Engineer: The target is an ADP-ribosyl-(dinitrogen reductase) hydrolase from Xanthomonadaceae, with this sequence: MVYIHSTARRNGPGIVSKEFKISAKVLEKLREKHGVSREEVHEAFLNRTGPMFSDDREDHRTDPPTMWFCSVTDRNRILKVLYVEREDFFYIKSAYCPTDGSDDLYVKLCAREGVTISLP

The starting design is a 94-residue minibinder: QIYYNSANQLREQAKRLKKKKDDPEAAKEYKKNILQSAKINIYFMNEKDAKIWLDPKDENSPMKIAEKIFSKEELKEIEEAFEKRFPGKLKLLQ

Predicted complex (target, then binder):
């Protein structure tokens, strides 16, 4: 789910016709700090089986909100992907293998929405 | 380039499913993932995106692709997802 606000928003542009963008600066960060490639971000979007959630944490509130989900690469590497939805694109803010329990949180949030997913 | 939308996602997933024909257990599991992805994407669609997904004139629309890879029971799940998302509007979207 791409939640435009703190919960679900269904009247936005929608995900059917939108692609993602990764700036050169963000892509360098992904490679250098997280060991994540553009191809892996693409794979994570392609392999996503669960909804997207908004990041409602007080110190991370933005307008539009930062959205996130967990998925897997083709090689079964878990990735957390953070992005902002604009009219034209999903703008990638970050992507990394979660070590902070975000993968477990994502499974719980999905279950709360009636979606059972499994992450490696 | 076209990998980024739900229509393109289903096309790419269908290609990957076809490549799994020699591993029936992997194909079965991947097909379940495709169905779940479709249902989640439908949950987020606006009506414009739904018309693209369901376009009866596009032989390569996601719905036409889904008809080729899914059973009648799985297609019923997709139809139910659309009805839940757009109550009473499925006919108008086609």
């Amino acid at each position: 789910m791409v939640y435009i606000h703190s919960t679900a928003r269904r009247n936005g542009p929608g995900i059917v016709s939108k692609e993602f963008k990764i700036s050169a600066k963000v892509l360098e960060k992904l490679r250098e700090k997280h060991g994540v490639s553009r191809e892996e971000v693409h794979e994570a979007f392609l392999n996503r089986t669960g909804p997207m959630f908004s990041d409602d944490r007080e110190d991370h509130r933005t307008d539009p909100p930062t959205m996130w989900f967990c998925s897997v690469t083709d090689r079964n590497r878990i990735l957390k992907v953070l992005y902002v939805e604009r009219e034209d694109f999903f703008y990638i803010k970050s992507a990394y293998c979660p070590t902070d329990g975000s993968d477990d949180l994502y499974v719980k949030l999905c279950a709360r929405e009636g979606v059972t997913i499994s992450l490696p | 380039q076209i990998y980024y939308n739900s229509a393109n996602q289903l096309r790419e997933q269908a290609k990957r499913l076809k490549k799994k024909k020699d591993d029936p257990e992997a194909a079965k599991e991947y097909k379940k993932n495709i169905l779940q992805s479709a249902k989640i994407n439908i949950y987020f669609m606006n009506e414009k995106d739904a018309k693209i997904w369901l376009d009866p004139k596009d032989e390569n629309s996601p719905m036409k692709i889904a008809e080729k890879i899914f059973s009648k029971e799985e297609l019923k799940e997709i139809e139910e997802a659309f009805e839940k998302r757009f109550p009473g509007k499925l006919k108008l979207l086609q």

What does the site look like?

Analyst: The binder's first helix lays Q9, E12, Q13 and R16 against target L46, and R16 forms a salt bridge with target D74. Its second helix follows the target loop from R48 to P51, while binder S6, M45, D49 and W53 gather around target V16 on another loop. Every structure and binding verdict here comes from computation, with nothing measured. Each variant is judged against the baseline, the best design so far.

Engineer: Compare the F44→K variant with the starting design: which binds more tightly?

Analyst: Neither; they are predicted to be equivalent. F44, on the binder's second helix, rests against target P51, whereas lysine finds no lasting partner. The binder also adopts a different pose, so the tie says little about whether lysine suits the original spot.

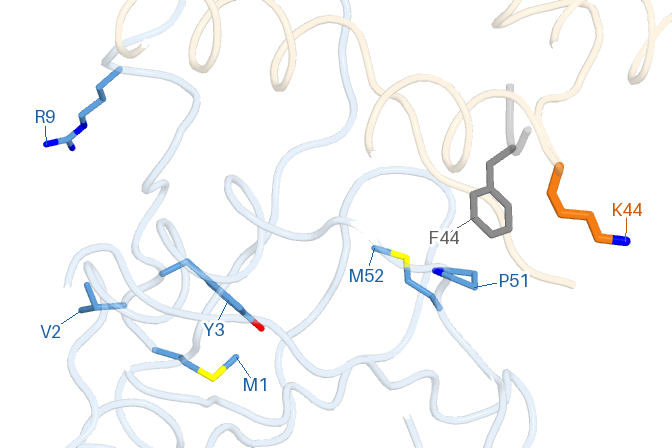
F44→K near target R9, P51 and M52, with the old side chain gray, the new one orange and target residues blue. Each close-up shows one of several predicted models, with close polar atoms joined by dashes; some don't hold up in repeat predictions, and the text doesn't count them.

Engineer: Would N46→R strengthen the binder's grip?

Analyst: No, predicted binding stays roughly where it was. This binder loop residue gives up a hydrogen bond to the backbone of target G12, and arginine puts a positive charge near target K18. Both sound unfavorable, so the contacts don't explain the tie.

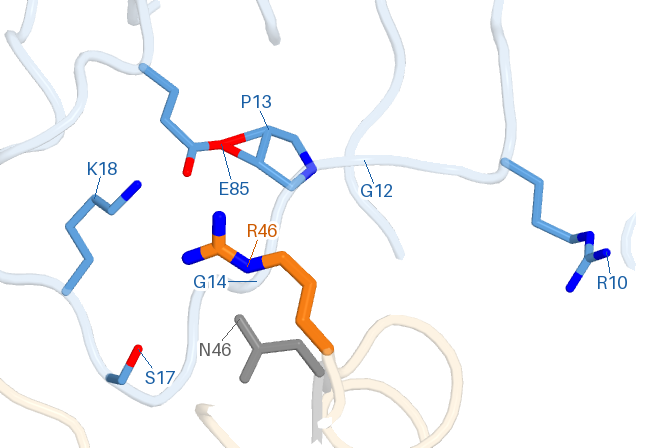
N46→R with target G12, P13, G14 and K18.

Engineer: Does L92→K make this a better binder?

Analyst: Yes, in the prediction it does, and K92 joins the baseline. Neither leucine nor lysine at this loop position near the binder's end keeps steady contact with the target. Elsewhere, binder S6 stops packing against target V16, and binder N46 loses its bond to target G12. Lysine generally suits an exposed position, but the contacts don't account for the gain.

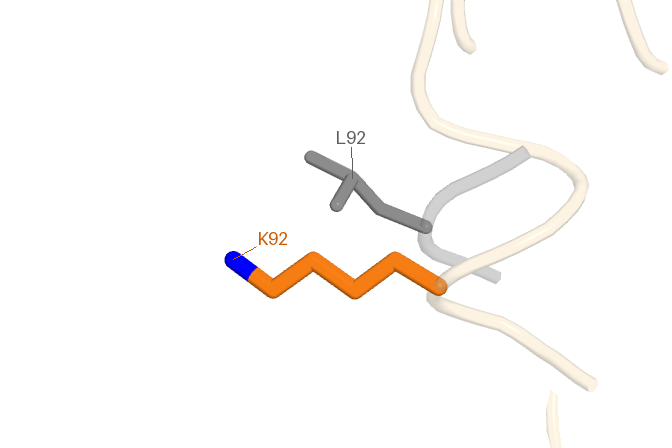
L92→K, with no target residue close enough to draw.

Engineer: Give a verdict on D49→N: tighter, looser or the same?

Analyst: Looser, as modelled. In the baseline, D49 on the binder's third helix lies against target G14 and V16 and hydrogen-bonds to the backbone of I15, V16 and S17, as well as the S17 side chain. Asparagine only grazes that loop. The two residues are similar in size, which suggests that the loop's backbone NH groups favor a charged carboxylate over a neutral amide.

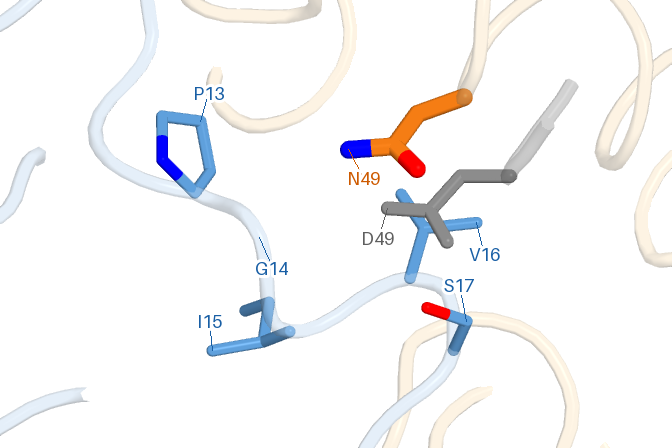
D49→N beside target G14, I15, V16 and S17.

Engineer: Assess whether D49→E damages binding.

Analyst: It does; predicted binding suffers. Glutamate keeps the charge and still touches target V16, but it hydrogen-bonds to target N11 in place of the I15 to S17 stretch. Binder Y4 also switches its backbone pairing from target F20 to K18. The extra methylene probably carries the carboxylate past the spot where aspartate fits.

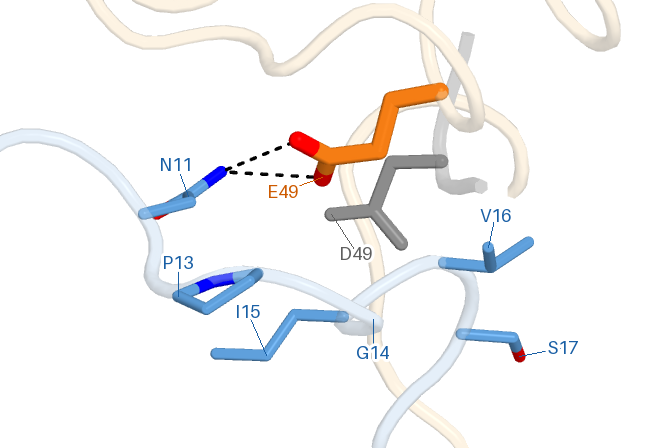
D49→E with target N11, I15, V16 and S17.

Engineer: Does F44→K improve binding now that the baseline carries K92?

Analyst: No, it makes computed binding worse. In this baseline, binder F44 sits against target R9, R10 and P51, and lysine holds none of them. The pose shifts, and backbone bonds to target F20 and I15 disappear. The ring may contribute more here than in the starting design, which would explain why the same swap now has a cost.

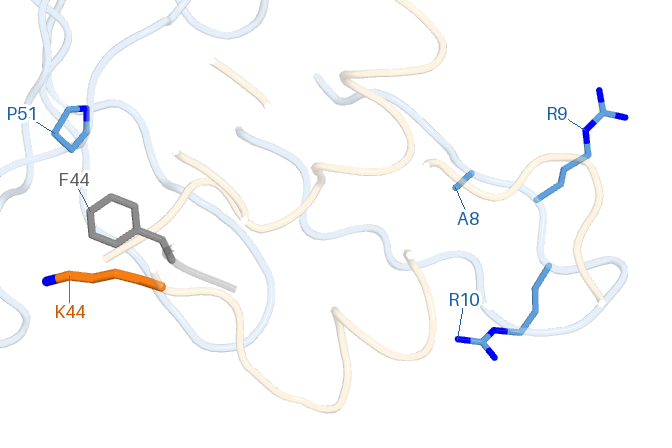
F44→K among target A8, R9, R10 and P51.

Engineer: Between the N8→Q variant and the baseline, which binds more tightly?

Analyst: The variant is predicted to, so Q8 is carried forward. N8, on the binder's first helix, has no stable partner, while glutamine hydrogen-bonds to target E19, plausibly thanks to its longer reach. Binder N5 and S6 also gain bonds to the backbone of target V16 and I15 respectively, although binder Y4 lets go of target F20.

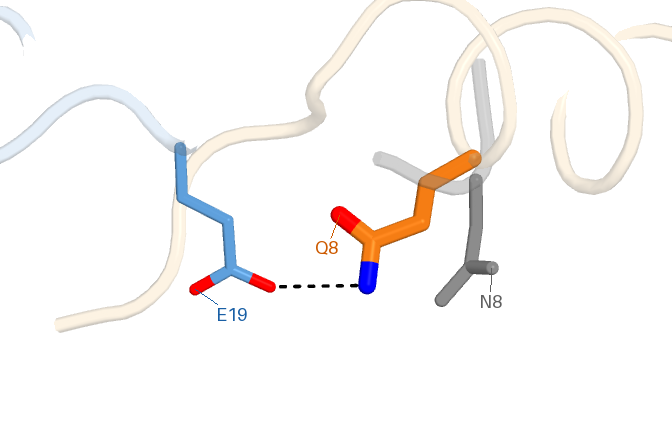
N8→Q next to target E19.

Engineer: Would R16→H strengthen the hold on the target?

Analyst: No, it greatly weakens the predicted grip. Histidine on the binder's first helix still leans on target L46, but the salt bridge to target D74 becomes a hydrogen bond. The pose moves, and binder N5 and S6 lose backbone bonds to the target. A shorter, mostly neutral side chain seems a poor substitute for arginine opposite this acid.

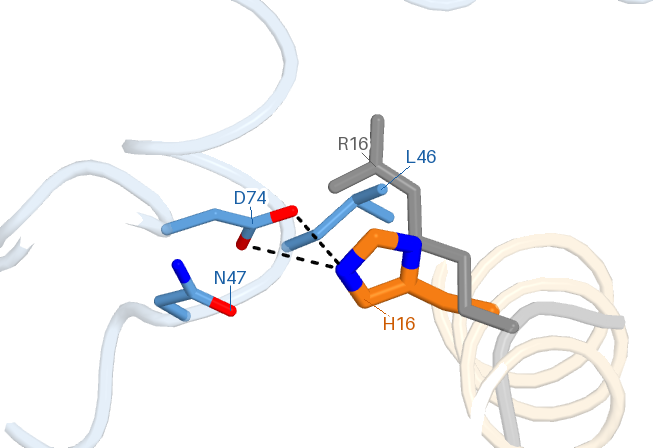
R16→H near target L46, N47 and D74, with the old binder laid onto the new pose.

Engineer: Does N5→D make for a better binder?

Analyst: No, a far worse one by prediction. N5, in the loop before the binder's first helix, nestles against target V16 and hydrogen-bonds to its backbone. Aspartate only brushes target V16, S17 and K18. The pose shifts, and the bonds from binder S6 to target I15 and binder Q8 to target E19 go too. Aspartate's side chain cannot donate a hydrogen bond as the amide can, and its charge may be unwelcome near target E19.

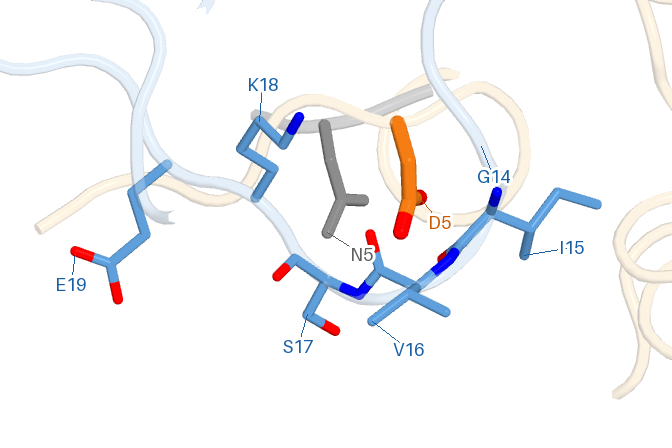
N5→D alongside target V16, S17, K18 and E19.

Engineer: What is the verdict on D49→L: tighter, looser or unchanged?

Analyst: Much looser, as computed. Binder D49 in this baseline hydrogen-bonds to target S17 and the backbone of G14 and I15. Leucine's side chain can make no such bonds and hardly reaches target V16, and the binder shifts. Taken with asparagine and glutamate, this suggests the loop needs both aspartate's charge and its short length.

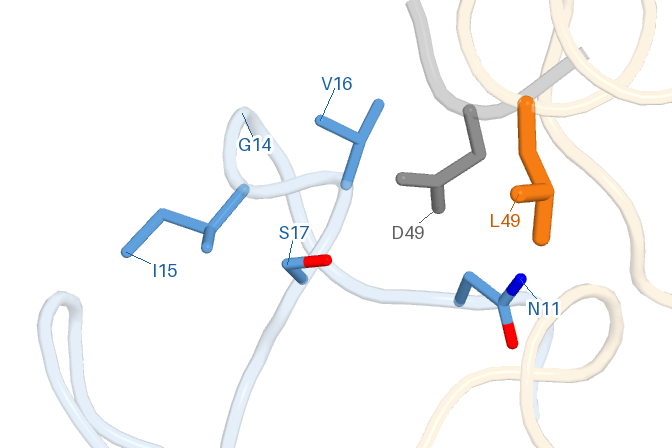
D49→L with target G14, I15, V16 and S17.

Engineer: Assess whether Q13→R harms binding.

Analyst: It does; predicted binding suffers badly. Q13, on the binder's first helix, lies against target L46 and hydrogen-bonds to its backbone. With arginine, the binder cannot be placed reliably, so there are no new contacts to read. Perhaps the longer, charged side chain doesn't fit so close to the target backbone.

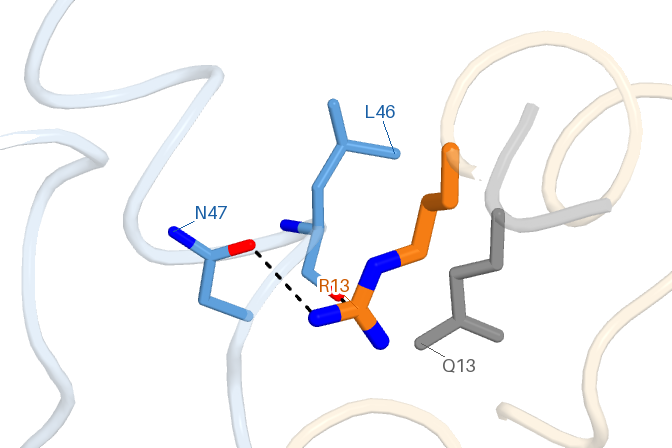
Q13→R near target L46 and N47.

Engineer: Does F44→I improve binding?

Analyst: Yes, it is predicted to, and I44 enters the baseline. The binder's phenylalanine touches target A8, R9, P51 and M52, whereas isoleucine settles against target I4, I15 and M52, an entirely hydrophobic set. Binder N41 and M45 also come to rest on target I15, though contacts with target R10 and N11 are lost. The compact, branched side chain appears to fit this greasy patch better than the ring, while lysine finds no hold there.

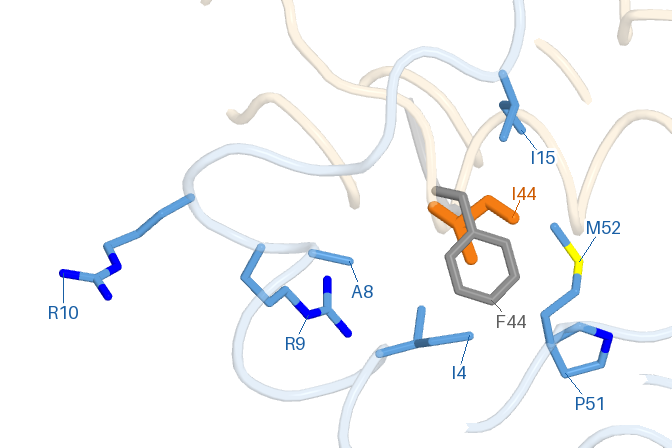
F44→I among target I4, A8, R9, I15, P51 and M52.

Engineer: Compare the Y43→S variant with the baseline: which holds the target more tightly?

Analyst: Neither; the predictions look equivalent. Y43, on the binder's second helix, only skims target E113, and serine only skims target R10. With so little contact either way, the ring seems dispensable. The baseline keeps tyrosine.

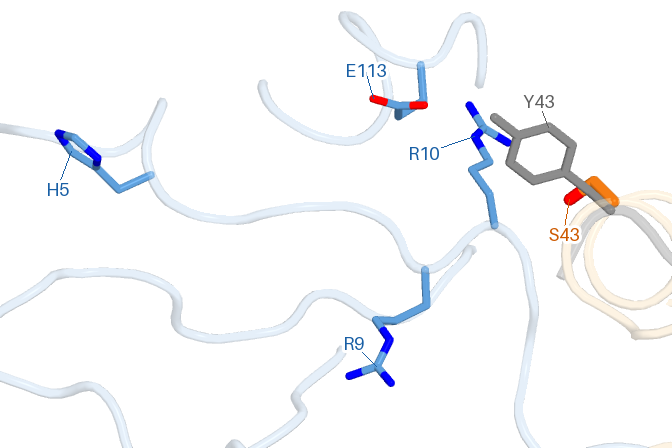
Y43→S with target R9, R10 and E113.

Engineer: Would I40→W strengthen the grip?

Analyst: No, the modelled grip is far weaker. I40, on the binder's second helix, fits against target G50, P51 and V115. The tryptophan variant has no trustworthy pose, so the cause is uncertain, but the large indole is probably too bulky for that space.

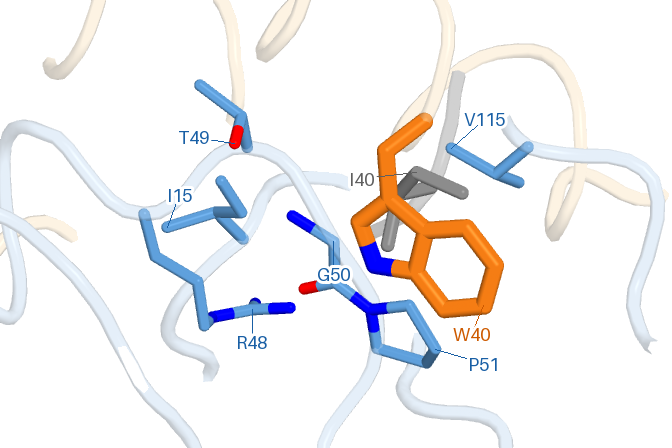
I40→W beside target G50, P51 and V115.

Engineer: Does S37→W make this a better binder?

Analyst: No, it is predicted to be about the same. S37, on that same binder helix, hydrogen-bonds to the backbone of target R48 and touches T49. Tryptophan makes only glancing contact with target F45, L46 and R48, while binder I2 and Y3 change partners. Apparently the serine bond can be spared and the ring can be accommodated, but S37 stays.

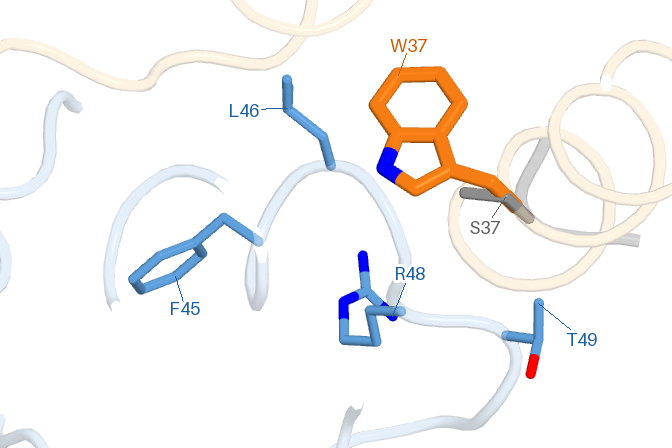
S37→W near target F45, L46, R48 and T49.

Engineer: Give a verdict on Q36→K: tighter, looser or the same?

Analyst: About the same, by prediction. Q36, also on the binder's second helix, hydrogen-bonds to the backbone of target T49 and T116. Lysine drops the T49 bond but keeps the T116 bond and the packing against T49, so it preserves much of the arrangement.

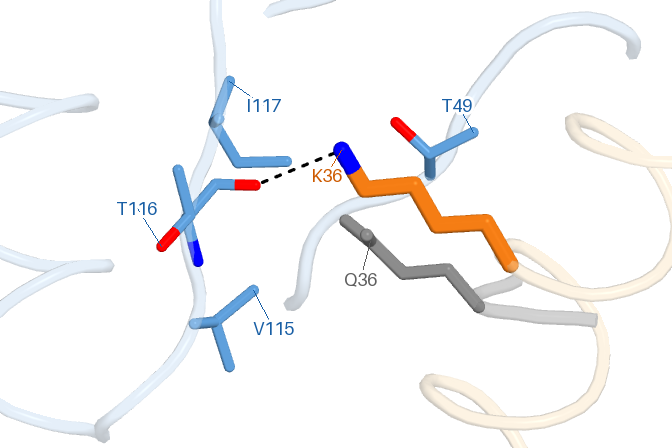
Q36→K with target T49, V115 and T116.

Engineer: Assess whether Q36→S damages binding.

Analyst: It doesn't; computed binding is stable. Serine still rests on target T49 but makes neither backbone bond. Together with lysine, this suggests that those bonds add little at binder position 36. Glutamine stays.

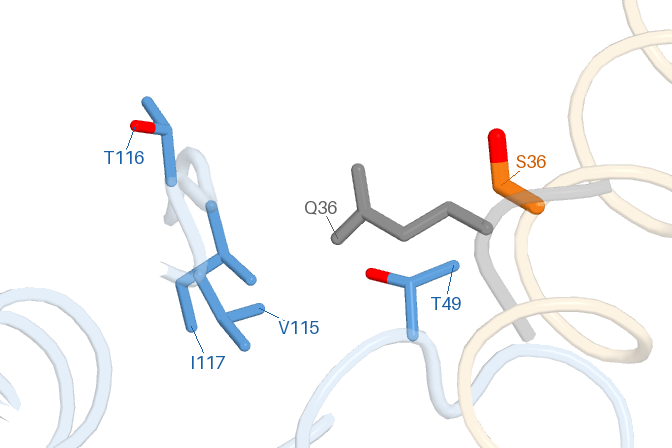
Q36→S with target T49, T116 and I117.

Engineer: Which design comes out best overall?

Analyst: The one carrying N8→Q/F44→I/L92→K. It is predicted to bind far better than the start, and its interface is modelled with confidence. Its sequence is: QIYYNSAQQLREQAKRLKKKKDDPEAAKEYKKNILQSAKINIYIMNEKDAKIWLDPKDENSPMKIAEKIFSKEELKEIEEAFEKRFPGKLKKLQ

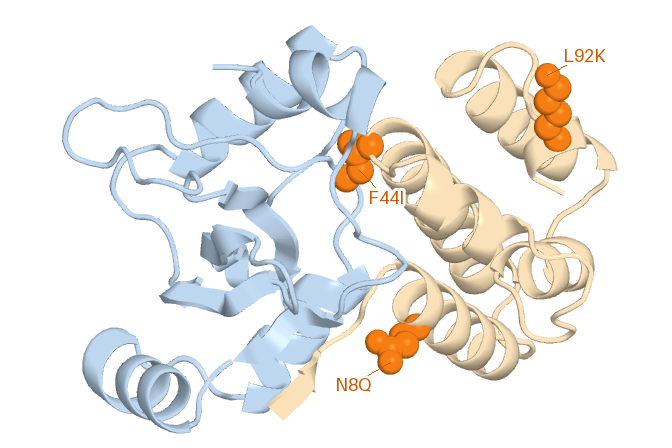
The whole final complex, with the target pale blue, the binder pale orange and the N8→Q/F44→I/L92→K side chains as orange spheres.

Engineer: So what does this target want from a binder?

Analyst: The predictions favor precise polar contacts with the target's G14 to E19 stretch: aspartate at binder position 49, asparagine at 5 and glutamine at 8. Around target L46, they favor binder Q13 for its backbone bond and binder R16 for its salt bridge to target D74. On the binder's second helix, they favor isoleucine at both 40 and 44, the first against target G50, P51 and V115, the second against target I4, I15 and M52. The binder's opening strand also pairs with target F20 and I22, though no swap tests that directly, and lysine at binder position 92 is favored without an evident contact.

Binder positions 36, 37, 43 and 46 look tolerant of the swaps tried. The predictions argue against lengthening or neutralizing binder D49, and against aspartate at 5, arginine at 13, histidine at 16, tryptophan at 40 or lysine at 44.